Target, a HipA N-terminal subdomain 1 domain-containing protein from Verrucomicrobiota: MLRKLYNWLSGVEPLPVEEKIAFKVMLQTREVGTLLADRGEWVFTYSDEFRNQTELCPIVDFPDVKKQYRSRNLWPFFALRIPSPEQPAVREFIRSQPQEKADEGILLKEFGERSIANPFRLVPV

Starting binder, a nanobody: QVQLQESGGGLVQAGGSLRLSCAASGNIFKYTAIGWYRQAPGKEREFVAAINWRGITEYADSVKGRFTISRDNAKNTVYLQMNSLKPEDTAVYYCASQGSPYWGQGTQVTVSS

Predicted structure:
């Protein structure tokens, strides 16, 4: 409740149920996994290639490489990437969107390629 | 022009605690994630912890449970509370904002065995 109200007041909408967004999680040229929206929830799964290798440790938020992770709220690994909607460039981007609104998925797509916390990139599909 | 300034480093014994401070300009503090990194001699700089404008946090696996990152909106400052310090935590600690190329001088943390 409080987090949802805070996001509403700051202009960041939660993911709508009908939204269809997918991302590849990349480390350099290697595909690590996929993040997608499914019926108002975020779903993360590792790629088959990542599941079958032992050189790289799992992402801290996703310690089980065989598990499909599902949540209404973005995990910190992704959520940290979303800038403040009060930042002028982000505000201008939101104003250019239909009805002058943008959900977490749209902001992640436009601004979320890189993270301060890790070398993994998000590439829209 | 200095936009981020680290402070609070020092010498402590293993098992001790320190709190580092990262004072930020209002624009950086309001809009971006701020993170802590560290570099020991002869090693590459590594991520320690980050916090964004909503208070979302992430930690390196090596410090999770021992370090806590936090923010003080009134002082435009991000803190790193470091507990249960180990000699392996010895490094120069830097703070940086998302998208900024600037690294300051950092603050030295030395943990004696």
């Amino acid at each position: 409740m409080l987090r949802k109200l805070y996001n509403w007041l700051s202009g960041v909408e939660p993911l709508p149920v009908e939204e269809k967004i997918a991302f590849k999680v990349m480390l350099q040229t290697r595909e690590v996994g996929t993040l997608l929206a499914d019926r108002g929830e975020w779903v993360f799964t590792y790629s088959d290639e990542f599941r079958n290798q032992t050189e790289l440790c799992p992402i801290v938020d996703f310690p089980d490489v065989k598990k499909q992770y599902r949540s209404r709220n973005l995990w910190p690994f992704f959520a940290l990437r979303i800038p403040s909607p009060e930042q002028p460039a982000v505000r201008e981007f939101i104003r250019s969107q239909p009805q002058e609104k943008a959900d977490e998925g749209i902001l992640l797509k436009e601004f979320g390629e890189r993270s301060i916390a890790n070398p993994f990139r998000l590439v829209p599909v | 022009q200095v936009q981020l300034q680290e402070s609070g480093g020092g010498l402590v014994q293993a098992g001790g605690s320190l709190r580092l401070s990262c004072a930020a300009s209002g624009n950086i503090f309001k809009y971006t994630a701020i993170g802590w990194y560290r570099q020991a001699p002869g090693k590459e700089r590594e991520f320690v912890a980050a916090i964004n404008w909503r208070g979302i946090t992430e930690y390196a696996d090596s410090v999770k449970g021992r370090f806590t990152i936090s923010r003080d909106n009134a002082k435009n400052t991000v803190y790193l509370q470091m507990n249960s310090l180990k000699p392996e935590d010895t490094a120069v600690y830097y703070c940086a904002s998302q998208g900024s190329p600037y690294w300051g001088q950092g603050t030295q943390v030395t943990v004696s065995s």

The site centers on target residues Pro76 to Pro88, a stretch of helix and loop, together with target Ile116, Ala117 and the region around Tyr6. The nanobody meets it with CDR1, CDR2 and framework residues. Numbering is sequential along each chain rather than by an antibody scheme, and residues belong to the binder unless identified as the target's. Every structure and effect on binding here comes from computation, not experiment.

## Variant 1

Q: Tyr31 lies against target Glu86, Gln87 and Pro88 and shares a backbone hydrogen bond with target Ser84. If we swap in Y31H, does the binder hold on any differently?

A: Not really; predicted binding is about the same. His31 hydrogen-bonds to target Ser84 and Gln87 and still contacts Glu86, which may offset losing Pro88. The starting sequence remains the working design.

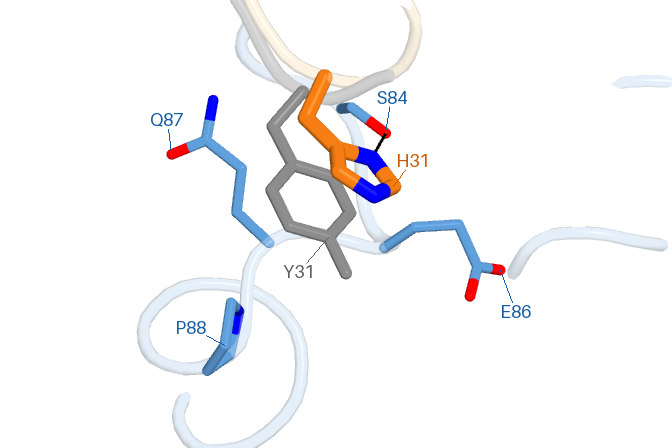
Y31H beside target Ser84, Glu86, Gln87 and Pro88, with the old side chain gray, the new one orange and target residues blue. In every panel, a dashed line is a polar contact in that particular model; a bond that most other predictions lack is treated as absent in the text.

## Variant 2

Q: Arg54 forms a salt bridge with target Glu104, rests on target Tyr6 and sits near positively charged target Arg3. Ile34 grazes target Ile116, and Thr57 grazes target Pro76 and Leu80. How does I34V/R54G/T57N compare with the working design?

A: It is predicted to underperform. Gly54 makes no lasting contact, Asn52 loses its hydrogen bond to target Ala79, and Glu58 leaves target Ala117. Replacing arginine with flexible glycine may loosen CDR2, though the other mutations could contribute.

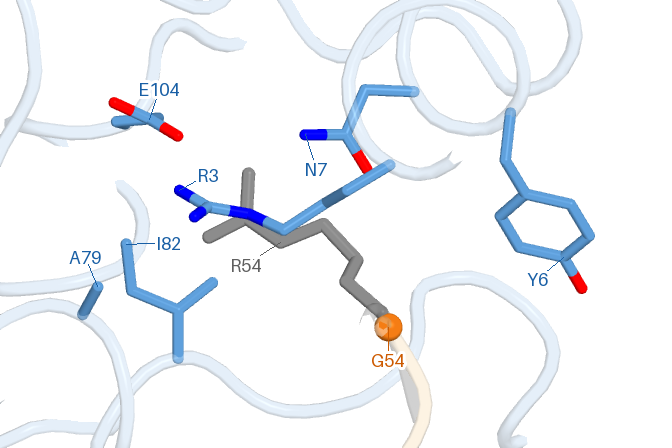
R54G with target Arg3, Tyr6 and Glu104.

## Variant 3

Q: Asn52 hydrogen-bonds to the backbone of target Ala79 and touches target Leu80, while Ile34 and Arg54 sit as before. Would I34L/N52F/R54K be a gain or a loss?

A: A large predicted loss. Phe52 reaches target Leu80 and Ile116, but the binder shifts, Lys54 finds no stable partner, and Ile56 leaves target Pro76 and Ala79. A phenyl ring cannot replace an amide's hydrogen bond, and its bulk may displace the loop.

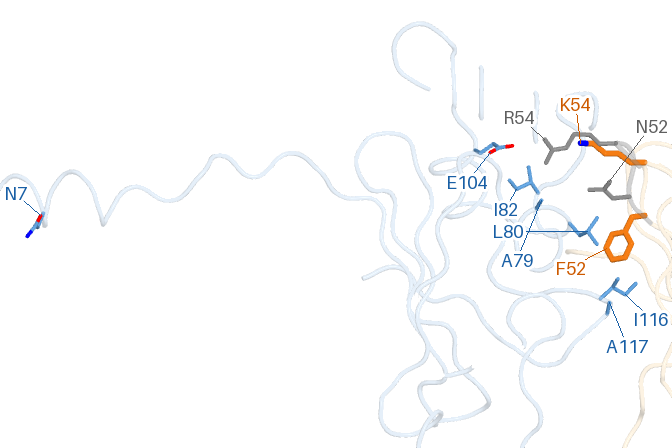
N52F/R54K with target Ala79, Leu80, Glu104 and Ile116.

## Variant 4

Q: Gly35 brushes target Ile116, while Asn52 and Arg54 engage target Ala79 and Glu104, respectively. Verdict on G35S/N52V/R54K?

A: Strongly detrimental in the model. The binder sits differently, with Ser35 just reaching target Val60 and neither Val52 nor Lys54 engaged. Losing the polar CDR2 contacts is a plausible cause, although no mutation is isolated.

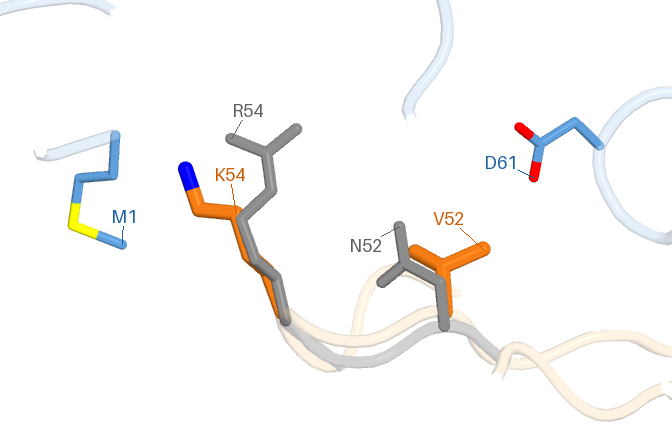
N52V/R54K with target Met1 and Asp61, the old binder superimposed on the new pose.

## Variant 5

Q: Tyr31 covers target Glu86 to Pro88, Thr32 has no steady partner, and Gln98 skims target Leu80, Arg81, Arg114 and Ile116. Does swapping in Y31H/T32Y/Q98D change the binder's hold?

A: Yes, it is predicted to hold on better, and this becomes the working design. His31 touches target Glu86 and makes a backbone hydrogen bond with target Gln87, against which Tyr32 now packs. Asp98 grazes target Ile116. Since Y31H alone is neutral, the gain probably involves the added ring, the new negative charge, or both.

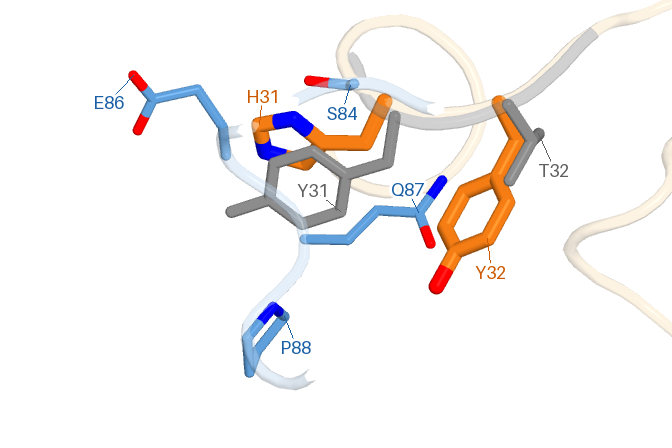
Y31H/T32Y with target Ser84, Glu86, Gln87 and Pro88.

## Variant 6

Q: Asn52 rests against target Leu80. How does N52W compare with the working design?

A: It is expected to underperform badly, and no reliable bound arrangement emerges. This single mutation suggests that the space beside target Leu80 suits a small amide and cannot accommodate an indole.

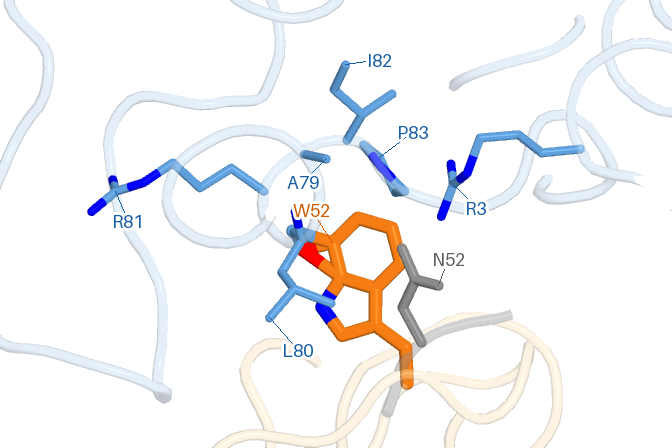
N52W with target Ala79 through Pro83.

## Variant 7

Q: Trp53 contacts target Tyr6, Ser10, Val12 and Pro83 to Pro85, and hydrogen-bonds to the backbone of target Ile82. Would W53T be a gain or a loss?

A: A large computed loss, leaving the binder's placement uncertain. Tryptophan combines a broad nonpolar face with a hydrogen-bond donor, and threonine is probably too small to span this patch.

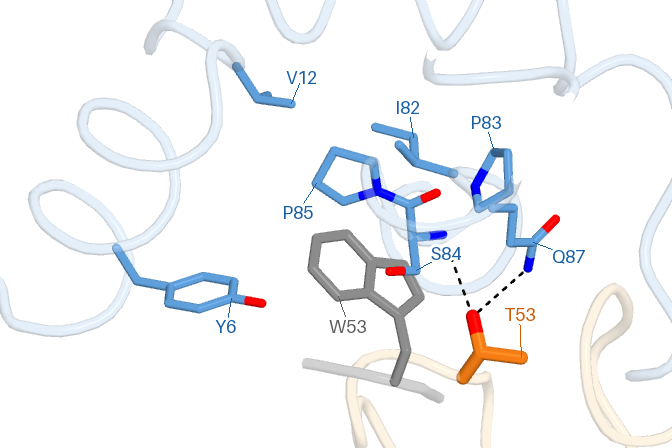
W53T with target Tyr6, Val12 and Ile82 through Pro85.

## Variant 8

Q: Tyr32 leans on target Gln87, Ala50 contacts target Leu80, and Ser97 brushes target Ile116. Verdict on Y32K/A50L/S97Q?

A: Highly detrimental, by prediction. With no dependable complex, new contacts cannot be assigned. Leucine may crowd a spot where alanine already reaches the target, but any of the three mutations could be responsible.

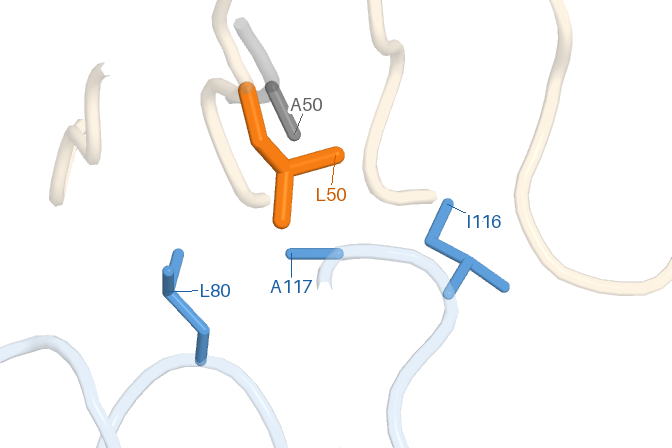
A50L with target Leu80, Ile116 and Ala117.

## Variant 9

Q: Ile34 makes only glancing contact with target Ile116. If we swap in I34V alone, does the hold change?

A: Yes, the modelled hold improves, and I34V joins the working design. Val34 is just as marginal a contact, but Ala50 now packs against target Ile116. The smaller side chain may let neighboring strands settle closer. This also suggests that variant 2 suffers from its other mutations.

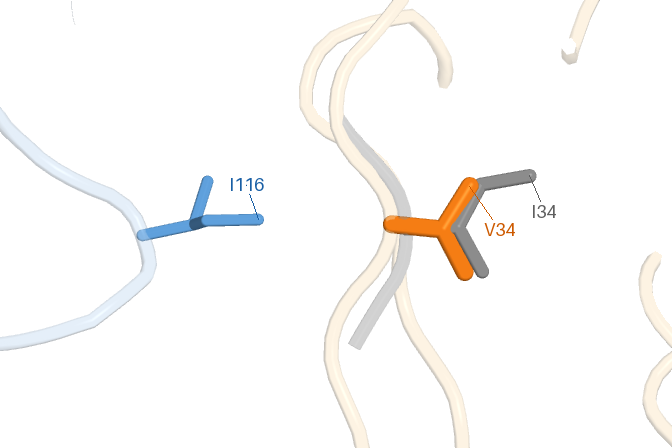
I34V with target Ile116.

## Variant 10

Q: Trp53 covers target Val12 and Pro83 to Pro85, Arg54 now hydrogen-bonds to target Asn7, and Tyr59 skims target Val60. How does W53N/R54F/Y59W compare with the working design?

A: It is predicted to fall far short. The binder takes a different pose, with Phe54 on target Pro76 and Leu80, Asn53 scarcely reaching them, and Trp59 disengaged. Aromatic rings elsewhere apparently cannot substitute for Trp53.

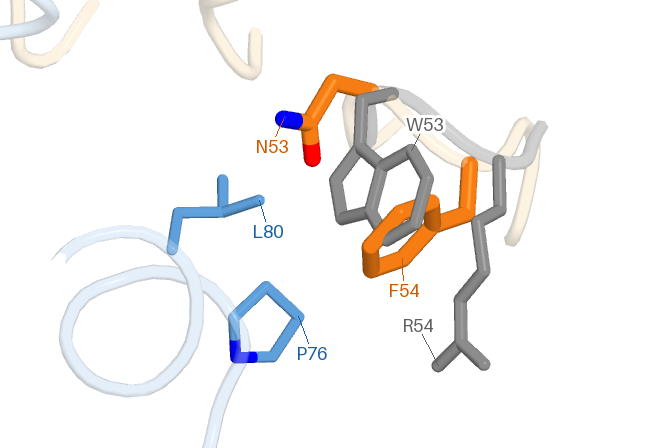
W53N/R54F with target Pro76 and Leu80, the old binder superimposed on the new pose.

## Variant 11

Q: Phe29 has no persistent contact with the target. Would F29L be a gain or a loss?

A: Neither, as computed. Leu29 also stays out of the interface, which probably explains the indifference. The working design keeps Phe29.

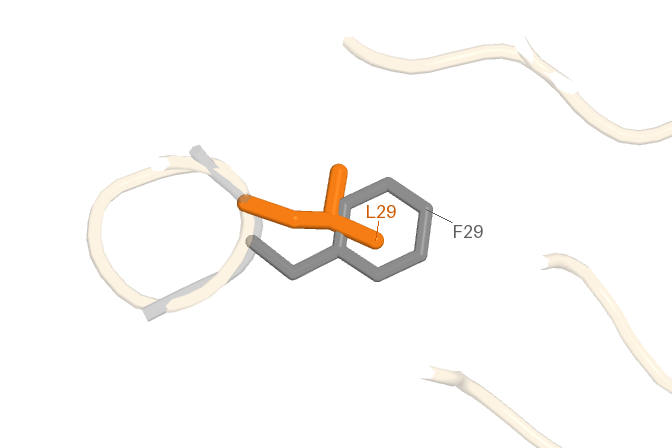
F29L, with no target residue near enough to draw.

## Variant 12

Q: Tyr32 contacts target Gln87, and Tyr59 grazes target Val60. Glu58 hydrogen-bonds to the backbone of target Phe77, near the like charge of target Asp61. Verdict on Y32T/E58D/Y59D?

A: Predicted to be very detrimental. Thr32 gains hydrogen bonds to target Ser84 and Gln87, and other contacts appear, but His31 loses target Glu86 and Gln87. Asp58 touches target Pro76 and Leu80 without the Phe77 bond. The shorter reach and an extra negative charge near target Asp61 may outweigh the additions.

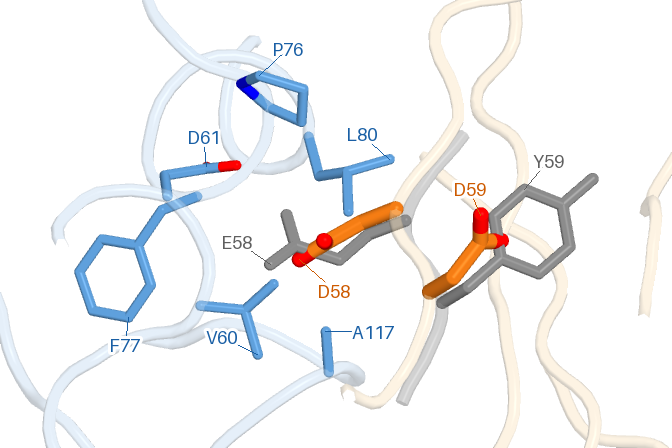
E58D/Y59D with target Val60, Asp61, Pro76, Phe77 and Leu80.

## Variant 13

Q: Tyr32 lies against target Gln87. Does the binder hold on differently with Y32R?

A: Not really; the predicted hold is much as before. Arg32 also packs against target Gln87, though Asp98 loses contact with target Ile116. Arginine's long side chain seems able to stand in for the ring. The working design retains Tyr32.

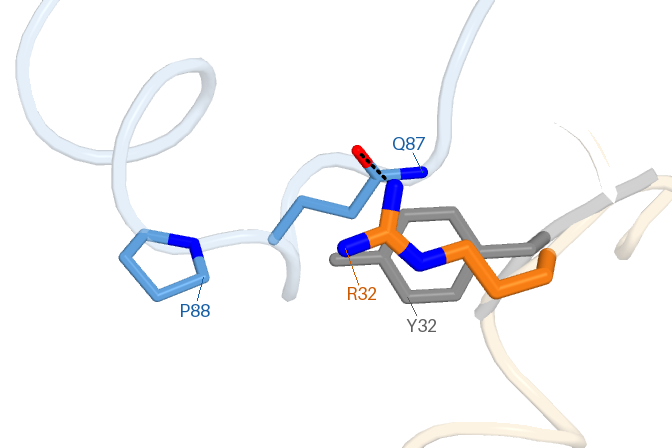
Y32R with target Gln87 and Pro88.

## Variant 14

Q: Ile28, Gly55 and Gly99, one in each CDR, have no steady target partners. How does I28T/G55D/G99N compare with the working design?

A: It is predicted to outperform it and becomes the new working design. None of the new residues engages the target consistently, so the contacts do not explain the gain. Replacing glycines might stiffen the loops, but that is conjecture.

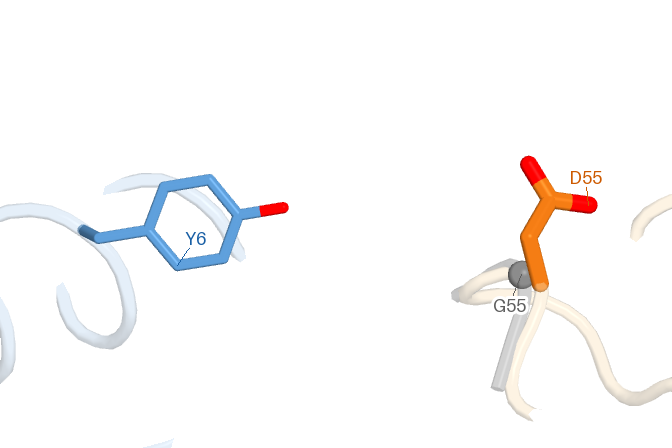
G55D with target Tyr6.

## Variant 15

Q: Trp53 still spans target Val12 and Pro83 to Pro85 and bonds to the backbone of target Ile82. Would W53V be a gain or a loss?

A: A large predicted loss, with no trustworthy placement of the binder. Valine is nonpolar but lacks the indole's area and donor, so hydrophobicity alone appears insufficient.

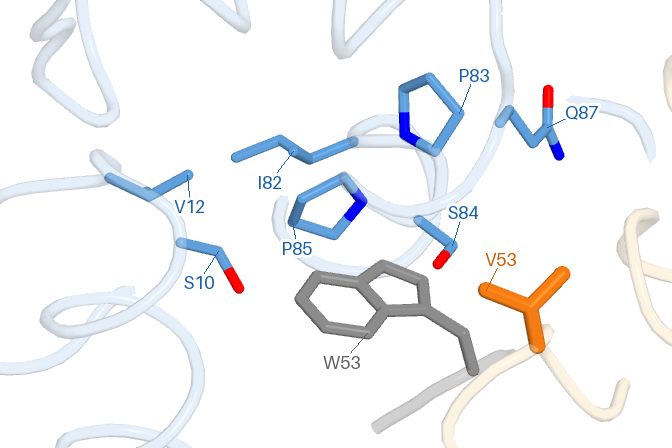
W53V with target Ser10, Val12 and Ile82 through Pro85.

## Variant 16

Q: His31 engages target Glu86 and Gln87, while Ile51 and Thr57 brush target Leu80 and Pro76, respectively. Verdict on H31F/I51Y/T57R?

A: Strongly detrimental, as modelled. Phe31 keeps the histidine's contacts and adds target Ser84, Arg57 still grazes target Pro76, and Arg54 again pairs with target Glu104, near Arg3. However, Tyr51 disengages and Ala50 loses target Ile116. The contacts hardly explain so large a drop; tyrosine may distort the base of CDR2.

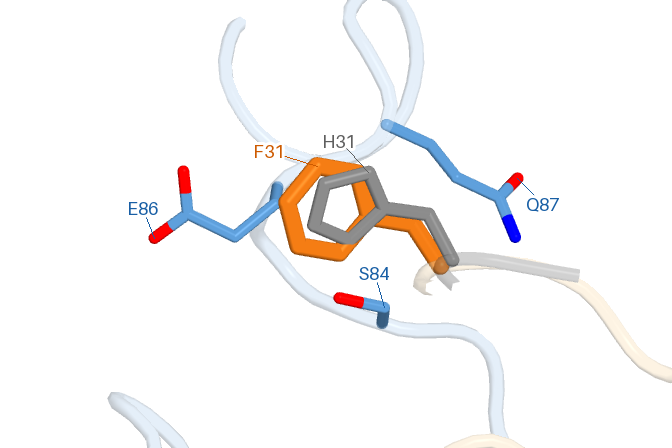
H31F with target Ser84, Glu86 and Gln87.

## Variant 17

Q: Asn52 now hydrogen-bonds to the target backbone at Ala79 and Leu80, Trp53 does so at Ile82, and Glu58 at Phe77. If we swap in N52E/W53Y/E58K, does the hold change?

A: Yes, the binder is predicted to lose much of its hold, and no convincing complex forms. Each mutation alters a backbone-binding side chain, so several hydrogen bonds may fail together. Any benefit from placing lysine near target Asp61 cannot be separated out.

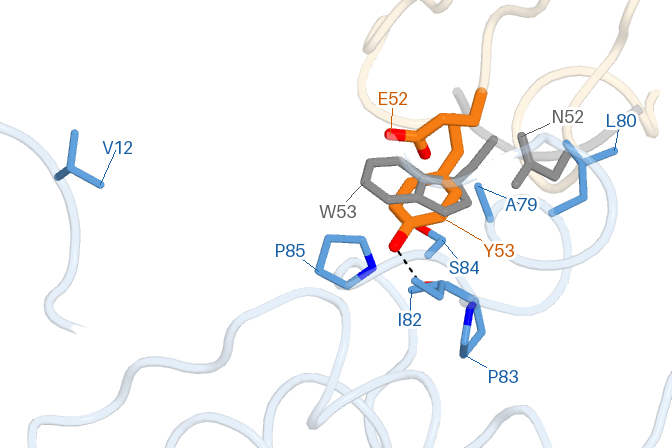
N52E/W53Y with target Val12, Ala79, Leu80 and Ile82 through Pro85.

## Variant 18

Q: Tyr32 contacts target Gln87, and Ala33 sits against target Ile116, which Asp98 grazes. How does Y32H/A33L/D98Q compare with the working design?

A: It is expected to underperform by a wide margin. His32 hydrogen-bonds to target Gln87, and Gln98 makes only light contacts. Leu33 reaches target Leu80 and Ile116, but Ala50 loses both, and Trp53 loses target Val12. Leucine may wedge the surfaces apart, although removing Asp98 could also matter.

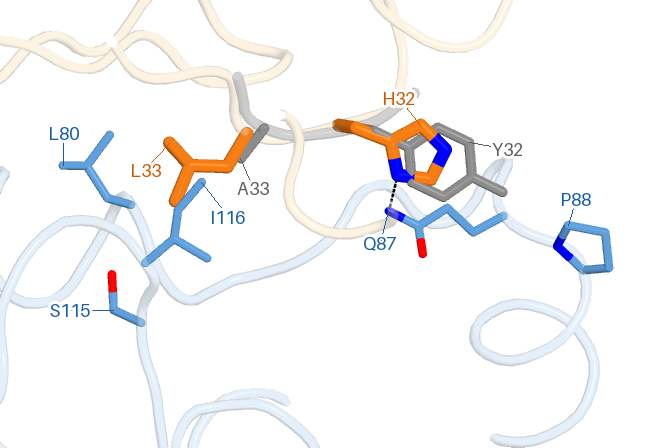
Y32H/A33L with target Leu80, Gln87 and Ile116.

## What the target favors

The best design is variant 14, which carries I28T/Y31H/T32Y/I34V/G55D/Q98D/G99N and is predicted to bind far better than the start, with a confidently modelled interface.

Final sequence: QVQLQESGGGLVQAGGSLRLSCAASGNTFKHYAVGWYRQAPGKEREFVAAINWRDITEYADSVKGRFTISRDNAKNTVYLQMNSLKPEDTAVYYCASDNSPYWGQGTQVTVSS

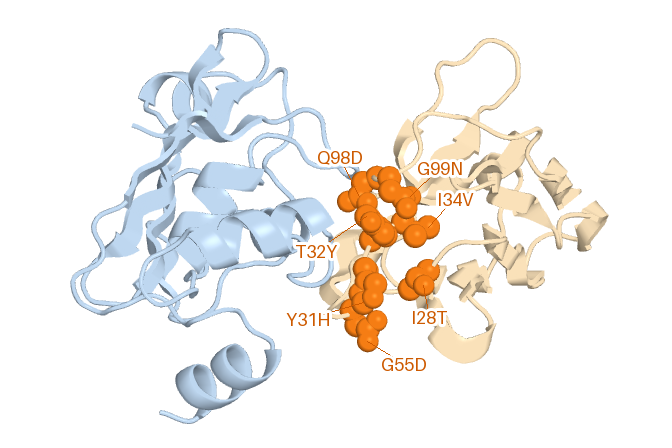
The final complex, with the target pale blue, the binder pale orange and side chains that differ from the start as orange spheres.

The predictions favor a CDR2 that hydrogen-bonds to the target backbone while covering nearby nonpolar side chains. The clearest preferences are for tryptophan at 53, spanning target Val12 and Pro83 to Pro85, and a compact asparagine at 52, beside target Ala79 and Leu80. Ile56 adds packing, and Glu58 reaches the backbone of target Phe77 despite the nearby target Asp61.

Around target Leu80 and Ile116, the models favor small residues: Ala33 and Ala50, supported by Val34. Framework Tyr37 and Phe47 engage target Ile116 and Ala117, though neither is varied. The edge at target Gln87 is more tolerant, accepting tyrosine or histidine at 31 and tyrosine or arginine at 32.

The predictions argue against shrinking Trp53 or putting bulk at 52. More tentatively, because the evidence comes from combined mutations, they disfavor enlarging 33, 50 or 51, replacing Arg54, and adding negative charge near target Asp61. Extra contacts are not expected to help when they displace this core.